# Tuning a minibinder against a DinB-like protein

The surface this binder covers on its target, a DinB-like domain-containing protein, combines helices rich in polar and acidic side chains with loops that carry aromatic rings. The binder is a 66-residue helical miniprotein. All structures and binding effects described here are inferred by computation rather than measured.

Target sequence: MDALDILRDLASRPRAAADALREHLNPVSLNARPGGHDNSVAWLLWHTGREIDVQLADLTRDEQLWTSHGYADRFALGPLGDTVGYGHTPDEARRIVIEDGRGLLEYVDAALAAIDAHLAMVTVEDLEDVIDEQWDPPITRGARLVSILDDAIQHLAQAAYALGMPLGD

Starting binder: RKPRFAPGLPRIASRRGGDDDQIDRAVRRYFDVLSALGDDDLTAEEAREDIRAMRRYFDRLARGER

Co-folded model of the target and the binder:
């Protein structure tokens, strides 16, 4: 088992988490903000897809799925929806309203499939490439991939909790 | 100094209230976590700068910039 095998296992976990949400989404649950937090389930799913898509597009130098596969037009959120959501104010988070739960999960699934495609194209040695030197420490491809997947797992778990879903039954 | 990339540490949660209050609370949580991990060489202002750098990073990537 090498580092790519470990990353493929890690990538399988948000895929399973997203799949488990499918039967619990409806327009009411999707845009609810339980506990008074401004980040709805819709916001959590949108952010998950966005953070995967923008960061992977940077690694691959490809166009984001958000634009190339028509998700920006499909959700019609305007310029705020074109961001990622990191550091959103309460007002910004409340503006992320989406009733198309099927479309959101399609987007998250497509972004995670693109992660799998990237993992199929790189070697273990490629994971050590420094891809961003503006940070301390500099960010390697492997570290970026771990960060992308960790963020997805956390936000999908938050969505499941917000929906009142059984976790791990 | 170069900022630390740690978006997976306690996230800036959107809460009701003013925007500056939200950022200050996020900075406190970020600093508290780093201190608990034994990495307390950052000041509160440096932690705030790192959070702002991460938001600018994600905003740039969203626009297709590097």
């Amino acid at each position: 088992m090498d580092a790519l095998d470990i990353l493929r296992d890690l990538a399988s976990r948000p895929r399973a988490a997203a799949d488990a949400l499918r039967e619990h989404l409806n327009p009411v649950s999707l845009n609810a903000r339980p506990g008074g937090h401004d980040n709805s389930v819709a916001w959590l799913l949108w952010h998950t897809g966005r953070e995967i898509d923008v960061q992977l597009a940077d690694l691959t130098r490809d166009e984001q799925l958000w634009t190339s596969h028509g998700y920006a037009d499909r959700f019609a959120l305007g310029p705020l929806g074109d961001t990622v959501g990191y550091g959103h104010t309460p007002d910004e988070a409340r503006r992320i309203v989406i009733e198309d739960g099927r479309g959101l999960l399609e987007y998250v699934d497509a972004a995670l499939a693109a992660i799998d495609a990237h993992l199929a194209m790189v070697t273990v040695e490629d994971l050590e490439d420094v891809i961003d030197e503006q940070w301390d420490p500099p960010i390697t491809r492997g570290a970026r991939l771990v960060s992308i997947l960790d963020d997805a797992i956390q936000h999908l778990a938050q969505a499941a909790y917000a929906l009142g879903m059984p976790l791990g039954d | 100094r170069k900022p630390r990339f740690a978006p997976g540490l306690p996230r800036i949660a959107s809460r009701r209230g003013g925007d500056d209050d939200q950022i200050d609370r996020a900075v406190r949580r970020y600093f508290d976590v780093l201190s608990a991990l034994g990495d307390d060489d950052l000041t509160a202002e440096e932690a705030r700068e790192d959070i702002r750098a991460m938001r600018r990073y994600f905003d740039r990537l969203a626009r297709g910039e590097r």

Each round makes one or more swaps in the parent, meaning the best binder so far, and is compared with it.

## G8Y

Q: The binder's Gly8, in the opening loop, only grazes target Gln154. What does tyrosine do here?

A: Predicted affinity is about the same, and the parent stays. The ring merely brushes target Tyr86, Asp150 and Gln154, so it probably buries little surface.

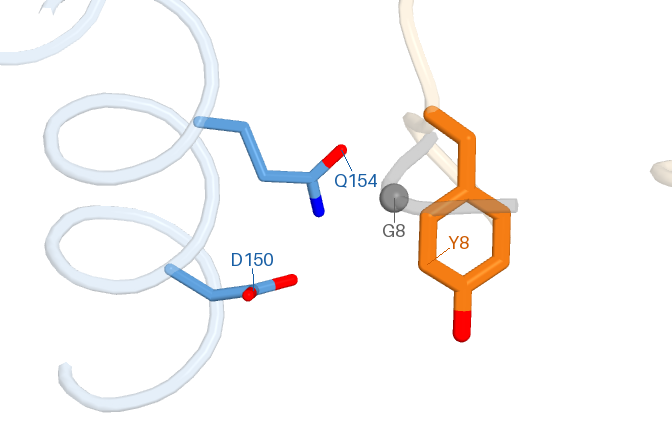
G8Y near target Asp150 and Gln154, with the old side chain gray, the new one orange and target residues blue. Here and below, any dashes link polar atoms that lie close in one sampled model; only those that persist from model to model count as bonds in the text.

## R11V

Q: In binder helix 1, Arg11 forms a salt bridge with target Asp151, and packs against and hydrogen-bonds to target His155. How does valine compare?

A: It is a comparable predicted binder and is not kept. Valine gives up those contacts and meets target Trp43, a hydrophobic pairing that may offset the loss.

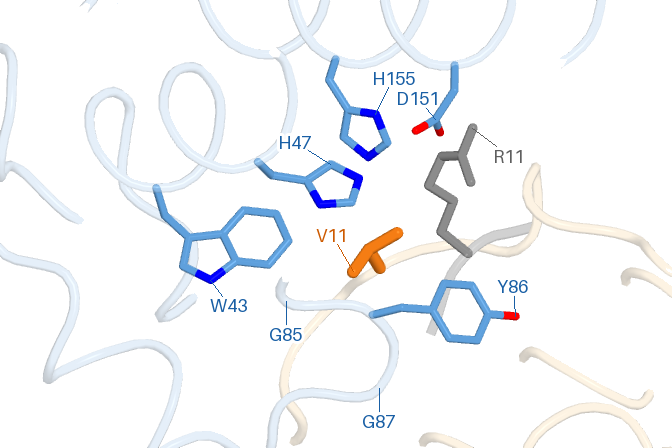
R11V with target Trp43, Asp151 and His155.

## Y57N

Q: Tyr57, in binder helix 3, lies against target Trp135 and hydrogen-bonds to target Arg144. What if it becomes asparagine?

A: Predicted binding hardly changes, so the parent stands. Asparagine loses the hydrogen bond but still reaches Trp135, suggesting that the bond is dispensable here.

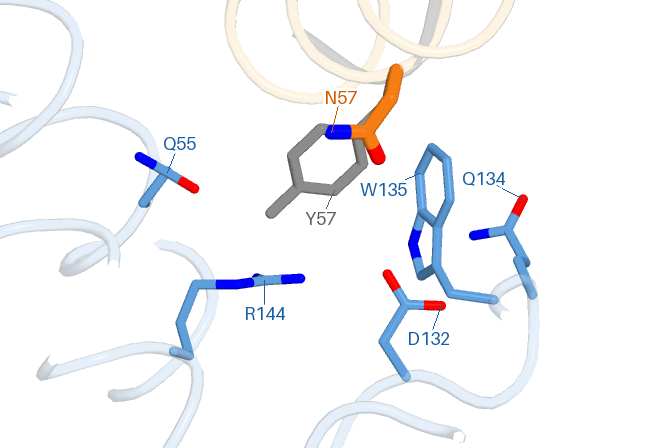
Y57N with target Trp135 and Arg144.

## R55W

Q: Arg55, in binder helix 3, rests on target Tyr86 and Gly87, hydrogen-bonds to the latter's backbone and forms a salt bridge with target Glu92. How does tryptophan fare?

A: The swap is predicted to strengthen binding, and this variant becomes the parent. Tryptophan keeps the packing and drops the polar links. Its broad ring probably covers this loop well, since glycine leaves the backbone accessible, while an exposed salt bridge is often worth little.

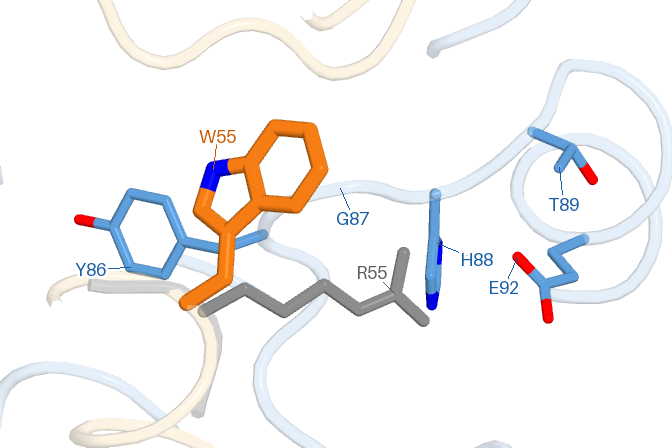
R55W with target Tyr86, Gly87 and Glu92.

## K2W, R4Y, F5Y and A13F

Q: In the binder's opening loop, Lys2 hydrogen-bonds to the backbone of target Glu133 and lies along target Gln134 and Trp135. Binder Arg4 grazes target Trp135 and Asp136, and binder Phe5 presses on target Trp135 and Ile139. In helix 1, binder Ala13 skims target Asn39, His88 and Ala93. What follows from aromatic swaps at all four?

A: Predicted affinity is far lower, and the set is dropped. The binder shifts. Its Trp2 stays on Trp135 and makes backbone hydrogen bonds with Gln134 and Asp136, its Tyr4 meets target Pro137, and its Phe13 meets target Leu44, but its Tyr5 scarcely reaches Trp135. That lost packing may matter, though no swap is isolated.

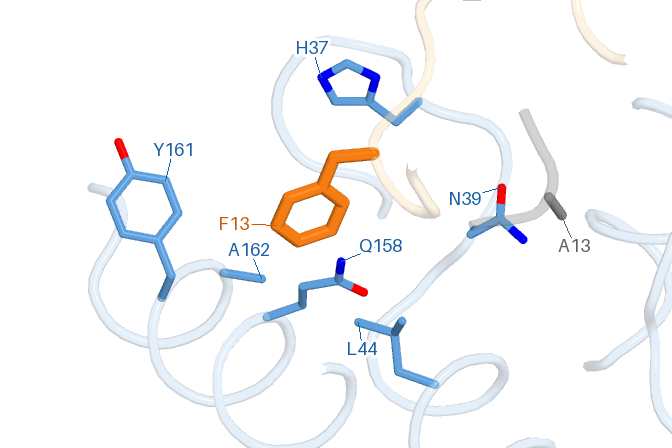
A13F near target Asn39 and Leu44, with the old binder laid onto the new pose.

## L61Y

Q: Leu61, in binder helix 3, nestles against target Val54, Gln55 and Asp58, and its backbone hydrogen-bonds to target Gln64. What is the effect of tyrosine?

A: The variant is a much poorer predicted binder and is discarded. No reliable pose emerges, so new contacts are unknown. The long ring may not fit where leucine does.

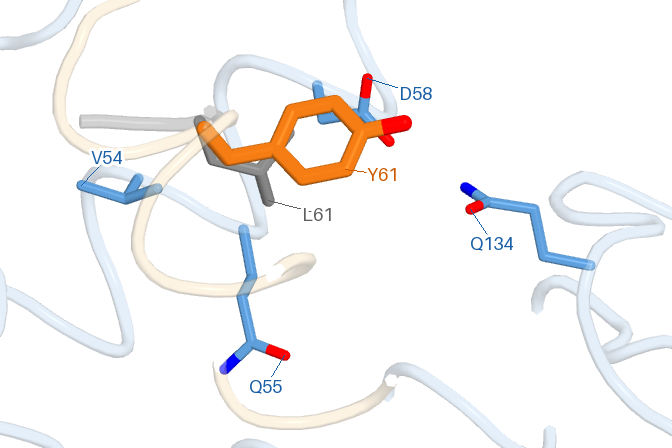
L61Y with target Val54, Gln55 and Asp58.

## E65I

Q: Glu65, in the binder's tail, has no lasting contact with the target. Does isoleucine make a difference?

A: It is predicted to weaken binding greatly, and the parent stays. The binder can no longer be placed with confidence, which the old contacts do not explain.

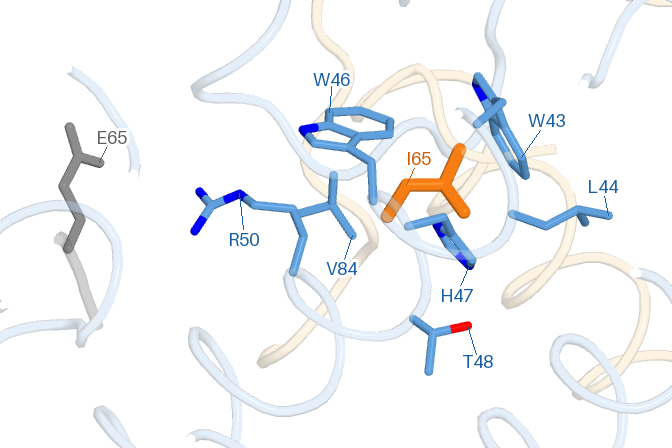
E65I laid onto the earlier pose, with target Trp43, His47 and Arg50.

## A13L

Q: Ala13, in binder helix 1, lightly touches target Asn39, His88 and Ala93. What does leucine change?

A: Predicted affinity stays level, and alanine remains. Leucine settles against Asn39 as binder Ile12 loses its contact there, so one may simply replace the other.

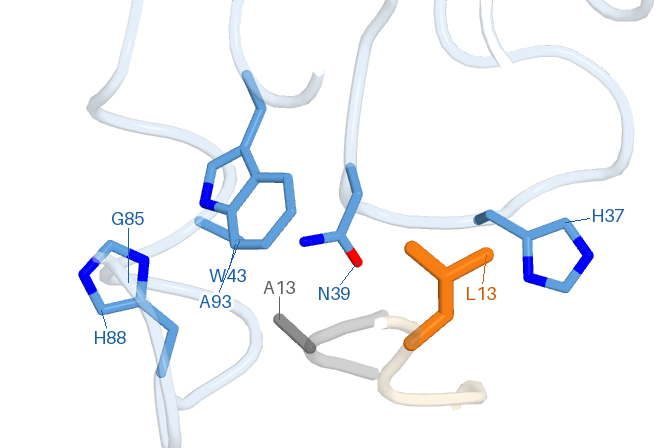
A13L with target Asn39, His88 and Ala93.

## P10H

Q: Pro10, in binder helix 1, just brushes target Gln154. What happens with histidine?

A: The variant roughly matches the parent in predicted binding and is not adopted. In a shifted pose, histidine meets target Tyr86 and Asp151 and hydrogen-bonds to the latter's backbone. Its neighbours gain some contacts and lose others, perhaps an even trade.

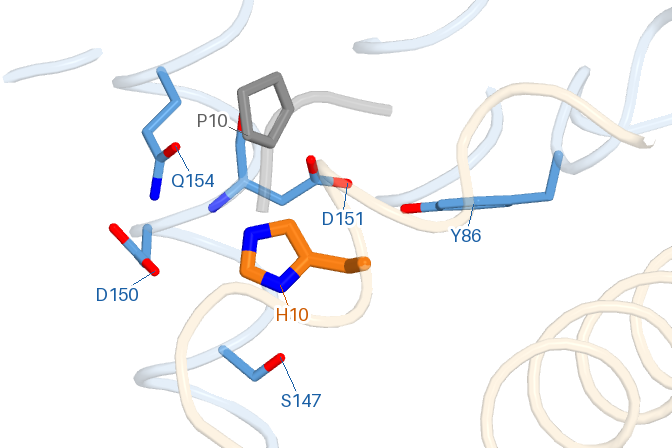
P10H near target Tyr86 and Asp151, with the old binder laid onto the new pose.

## R4K

Q: Arg4, in the binder's opening loop, skims target Trp135 and Asp136. How does lysine do?

A: Predicted binding is essentially unchanged, so arginine stays. Lysine forms a salt bridge with Asp136, but competition from water may leave little net gain.

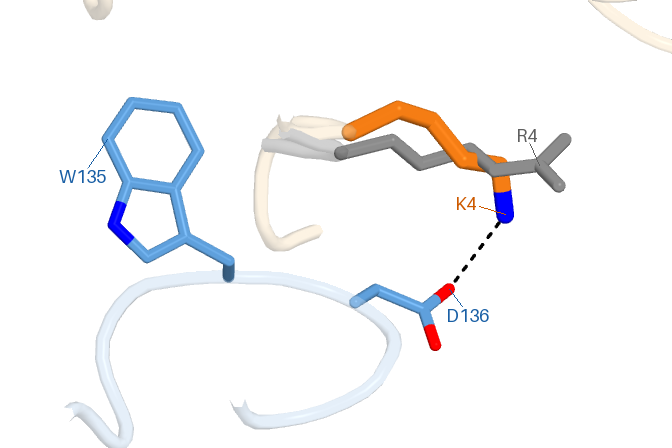
R4K with target Trp135 and Asp136.

## F5S

Q: Phe5, in the same binder loop, sits against target Trp135 and Ile139. What if serine takes its place?

A: Predicted affinity is much lower, and the swap is rejected. There is no dependable pose to inspect, but small, polar serine presumably cannot replace the ring's hydrophobic packing.

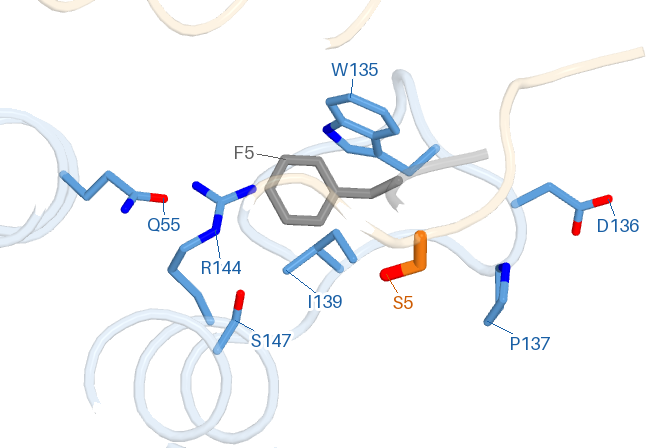
F5S with target Trp135 and Ile139.

## R66M

Q: Arg66 ends the binder and, in this parent, only grazes target Asp58. What does methionine bring?

A: It makes a far poorer predicted binder and is set aside. Its placement is uncertain, and so faint an original contact does not explain the drop.

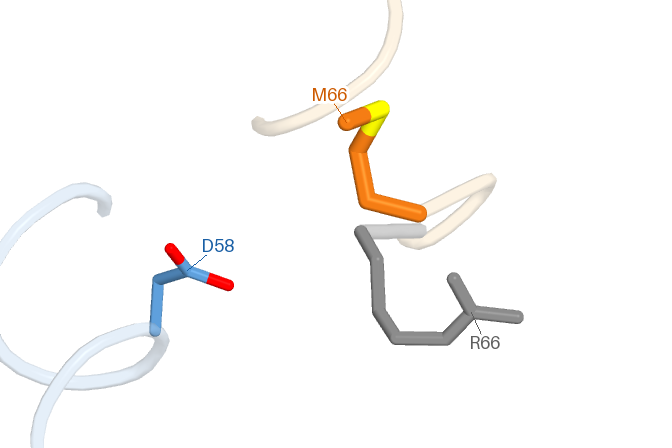
R66M with target Asp58.

## R11E, R16S, L61Y and A62E

Q: Binder Arg11 touches target Tyr86 and pairs with target Asp151, while binder Arg16, in the loop after helix 1, skims target Gly36 and Asp38. In helix 3, binder Leu61 meets target Val54, Gln55 and Asp58, binder Ala62 meets target Thr83, and both backbones hydrogen-bond to target Gln64. How do these swaps fare together?

A: They are predicted to weaken binding sharply, and none is kept. No trustworthy pose results. L61Y did similar harm alone and could suffice. The glutamates might also be repelled by this acidic surface, but their effect is not isolated.

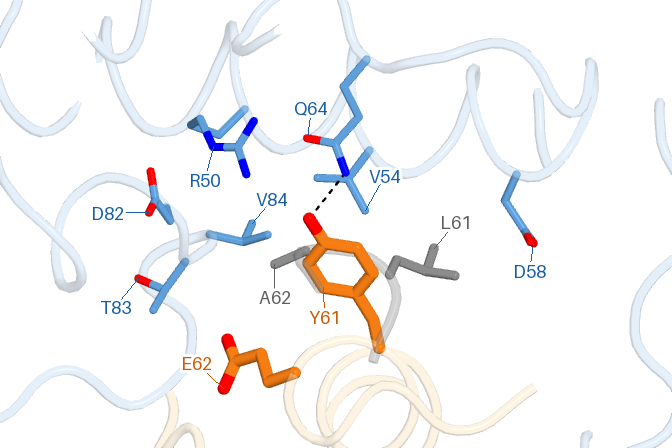
L61Y and A62E with target Val54, Asp58, Gln64 and Thr83.

## R16F

Q: The binder's loop residue Arg16 has only glancing contact with target Gly36 and Asp38. What comes of phenylalanine?

A: Predicted affinity is higher, making this the new parent. The ring only brushes target Gly87 and His88, but the pose shifts: the backbone of binder Pro10 hydrogen-bonds to target Tyr86, and binder Arg11 leaves that tyrosine and engages target Gln154. The benefit may come from reseating helix 1.

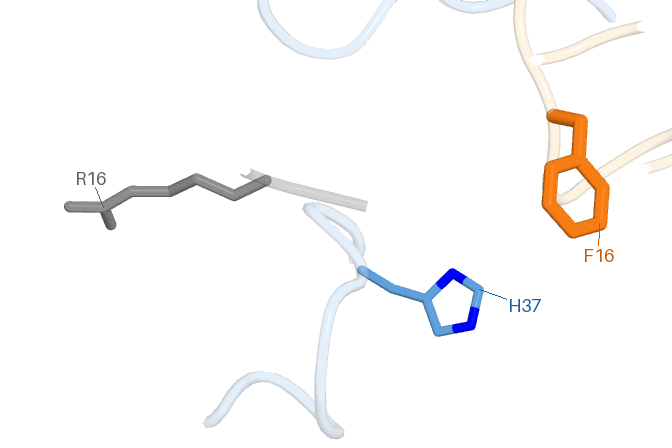
R16F near target His37, with the old binder laid onto the new pose.

## M54Q

Q: Met54, in binder helix 3, touches both target Tyr86 and Trp135. How does glutamine compare?

A: It gives a poorer predicted binder, so methionine stays. Glutamine keeps Trp135 but loses Tyr86, as does binder Pro10. A polar amide probably suits the space between these rings less well.

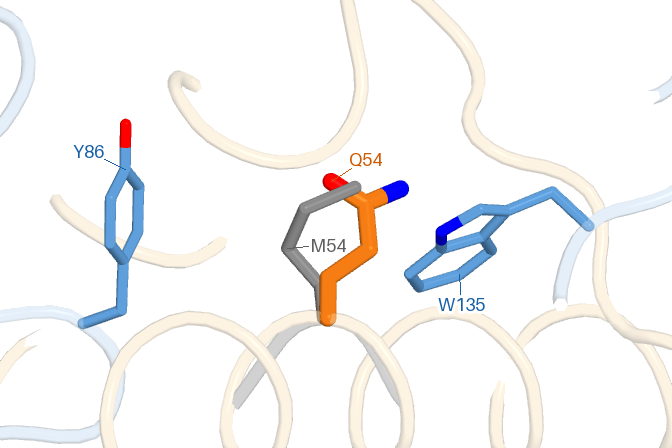
M54Q with target Tyr86 and Trp135.

## M54L

Q: What if leucine replaces binder Met54 against target Tyr86 and Trp135?

A: Predicted affinity falls steeply, and the parent is retained. No pose is reliable enough to show why. Hydrophobicity alone seems insufficient, and leucine's particular branching may fit badly.

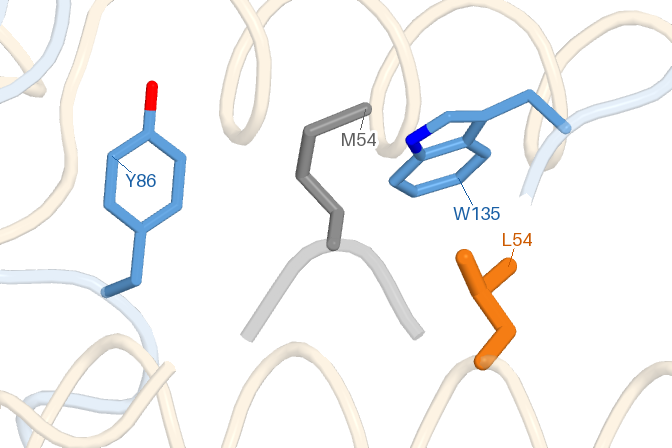
M54L laid onto the earlier pose, with target Tyr86 and Trp135.

## R66Q

Q: The binder's terminal Arg66 now forms a salt bridge with target Asp58 and lies against the like-charged target Arg61. What does glutamine do?

A: Predicted binding holds about steady, and the swap is not kept. Glutamine scarcely reaches either residue, so losing attraction and repulsion together may cancel out.

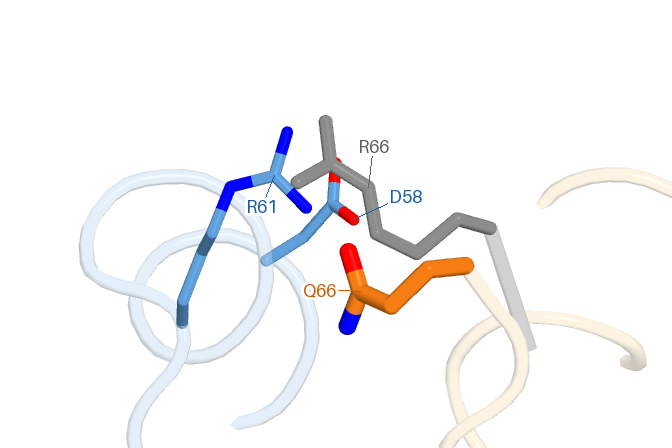
R66Q with target Asp58 and Arg61.

## G18A

Q: Gly18, in the loop after binder helix 1, grazes target Gly87. What is the effect of alanine?

A: This is a better predicted binder and becomes the parent. Alanine's backbone hydrogen-bonds to that of Gly87. Being less flexible than glycine, it may steady the loop in a suitable shape.

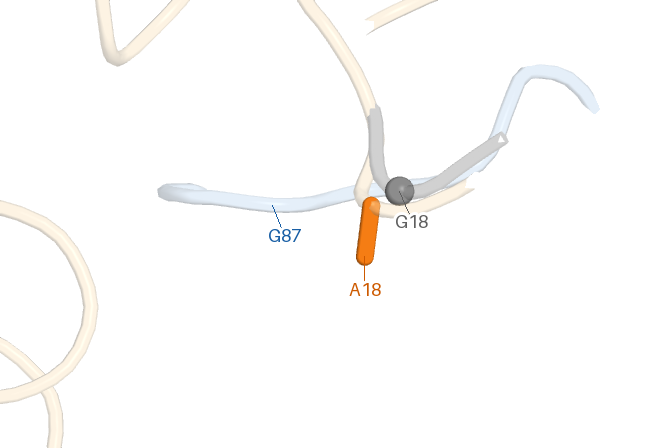
G18A with target Gly87.

## P3Q, R11T, R15Q and M54V

Q: In the opening loop, binder Pro3 rests on target Trp135 and shares a backbone hydrogen bond with target Asp136. In helix 1, binder Arg11 hydrogen-bonds to target Asp151 and Gln154 and lies against target Gln154 and His155, while binder Arg15 skims target His37 and Asn39. In helix 3, binder Met54 spans target Tyr86 and Trp135. What happens when all four change?

A: The set is predicted to strengthen binding and is carried forward. The binder's Gln3, Thr11 and Val54 keep their predecessors' partners, and its Gln15 only brushes target Asn39 and Gln158. Compact threonine and valine may make similar contacts with less flexibility to lose, but no single swap can take the credit.

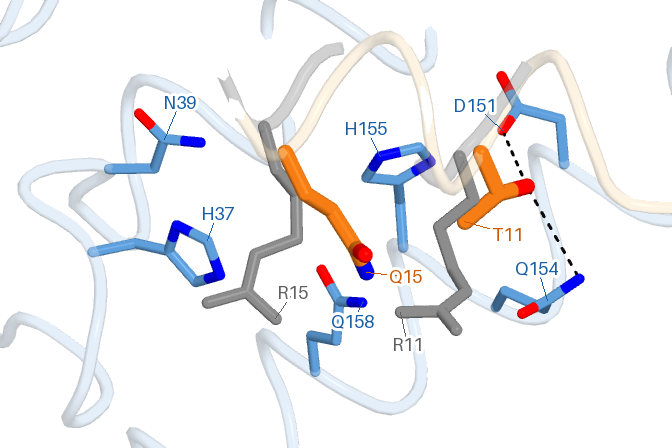
R11T and R15Q with target Asn39, Asp151, Gln154 and His155.

## The resulting design

The best design overall carries P3Q, R11T, R15Q, R16F, G18A, M54V and R55W. Its predicted affinity is far higher than the starting binder's, and its interface is modelled with confidence.

Final binder: RKQRFAPGLPTIASQFGADDDQIDRAVRRYFDVLSALGDDDLTAEEAREDIRAVWRYFDRLARGER

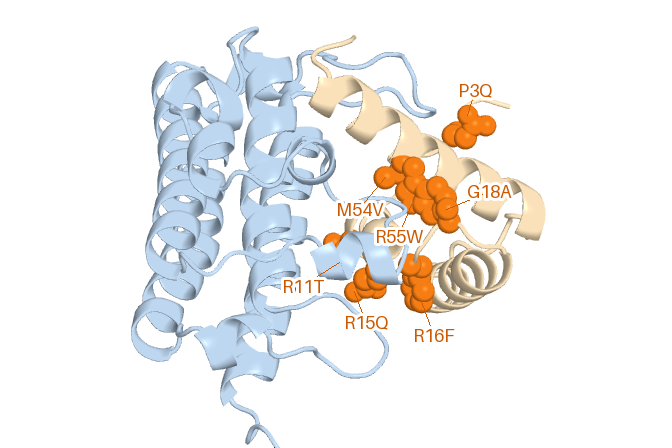
The final complex, with the target pale blue, the binder pale orange and side chains that differ from the start as orange spheres.

## What this target wants from a binder

The predictions favor hydrophobic packing around target Tyr86 and Trp135. On the binder, that means tryptophan at 55, phenylalanine at 5, and methionine or valine at 54, reaching both rings. Binder Leu61 and the untested Phe58 cover the helix bearing target Val54 and Gln55.

Around this core, they favor phenylalanine at binder position 16 and alanine at 18, possibly for their effects on pose and loop shape. Binder Thr11 offers hydrogen bonds to target Asp151 and Gln154, although valine is also tolerated there in the starting design. Salt bridges from binder positions 4, 11, 55 and 66 appear to add little.

The predictions argue against serine at binder position 5, glutamine or leucine at 54, and tyrosine at 61. They also disfavor the hydrophobic tail swaps E65I and R66M, for reasons the contacts do not reveal.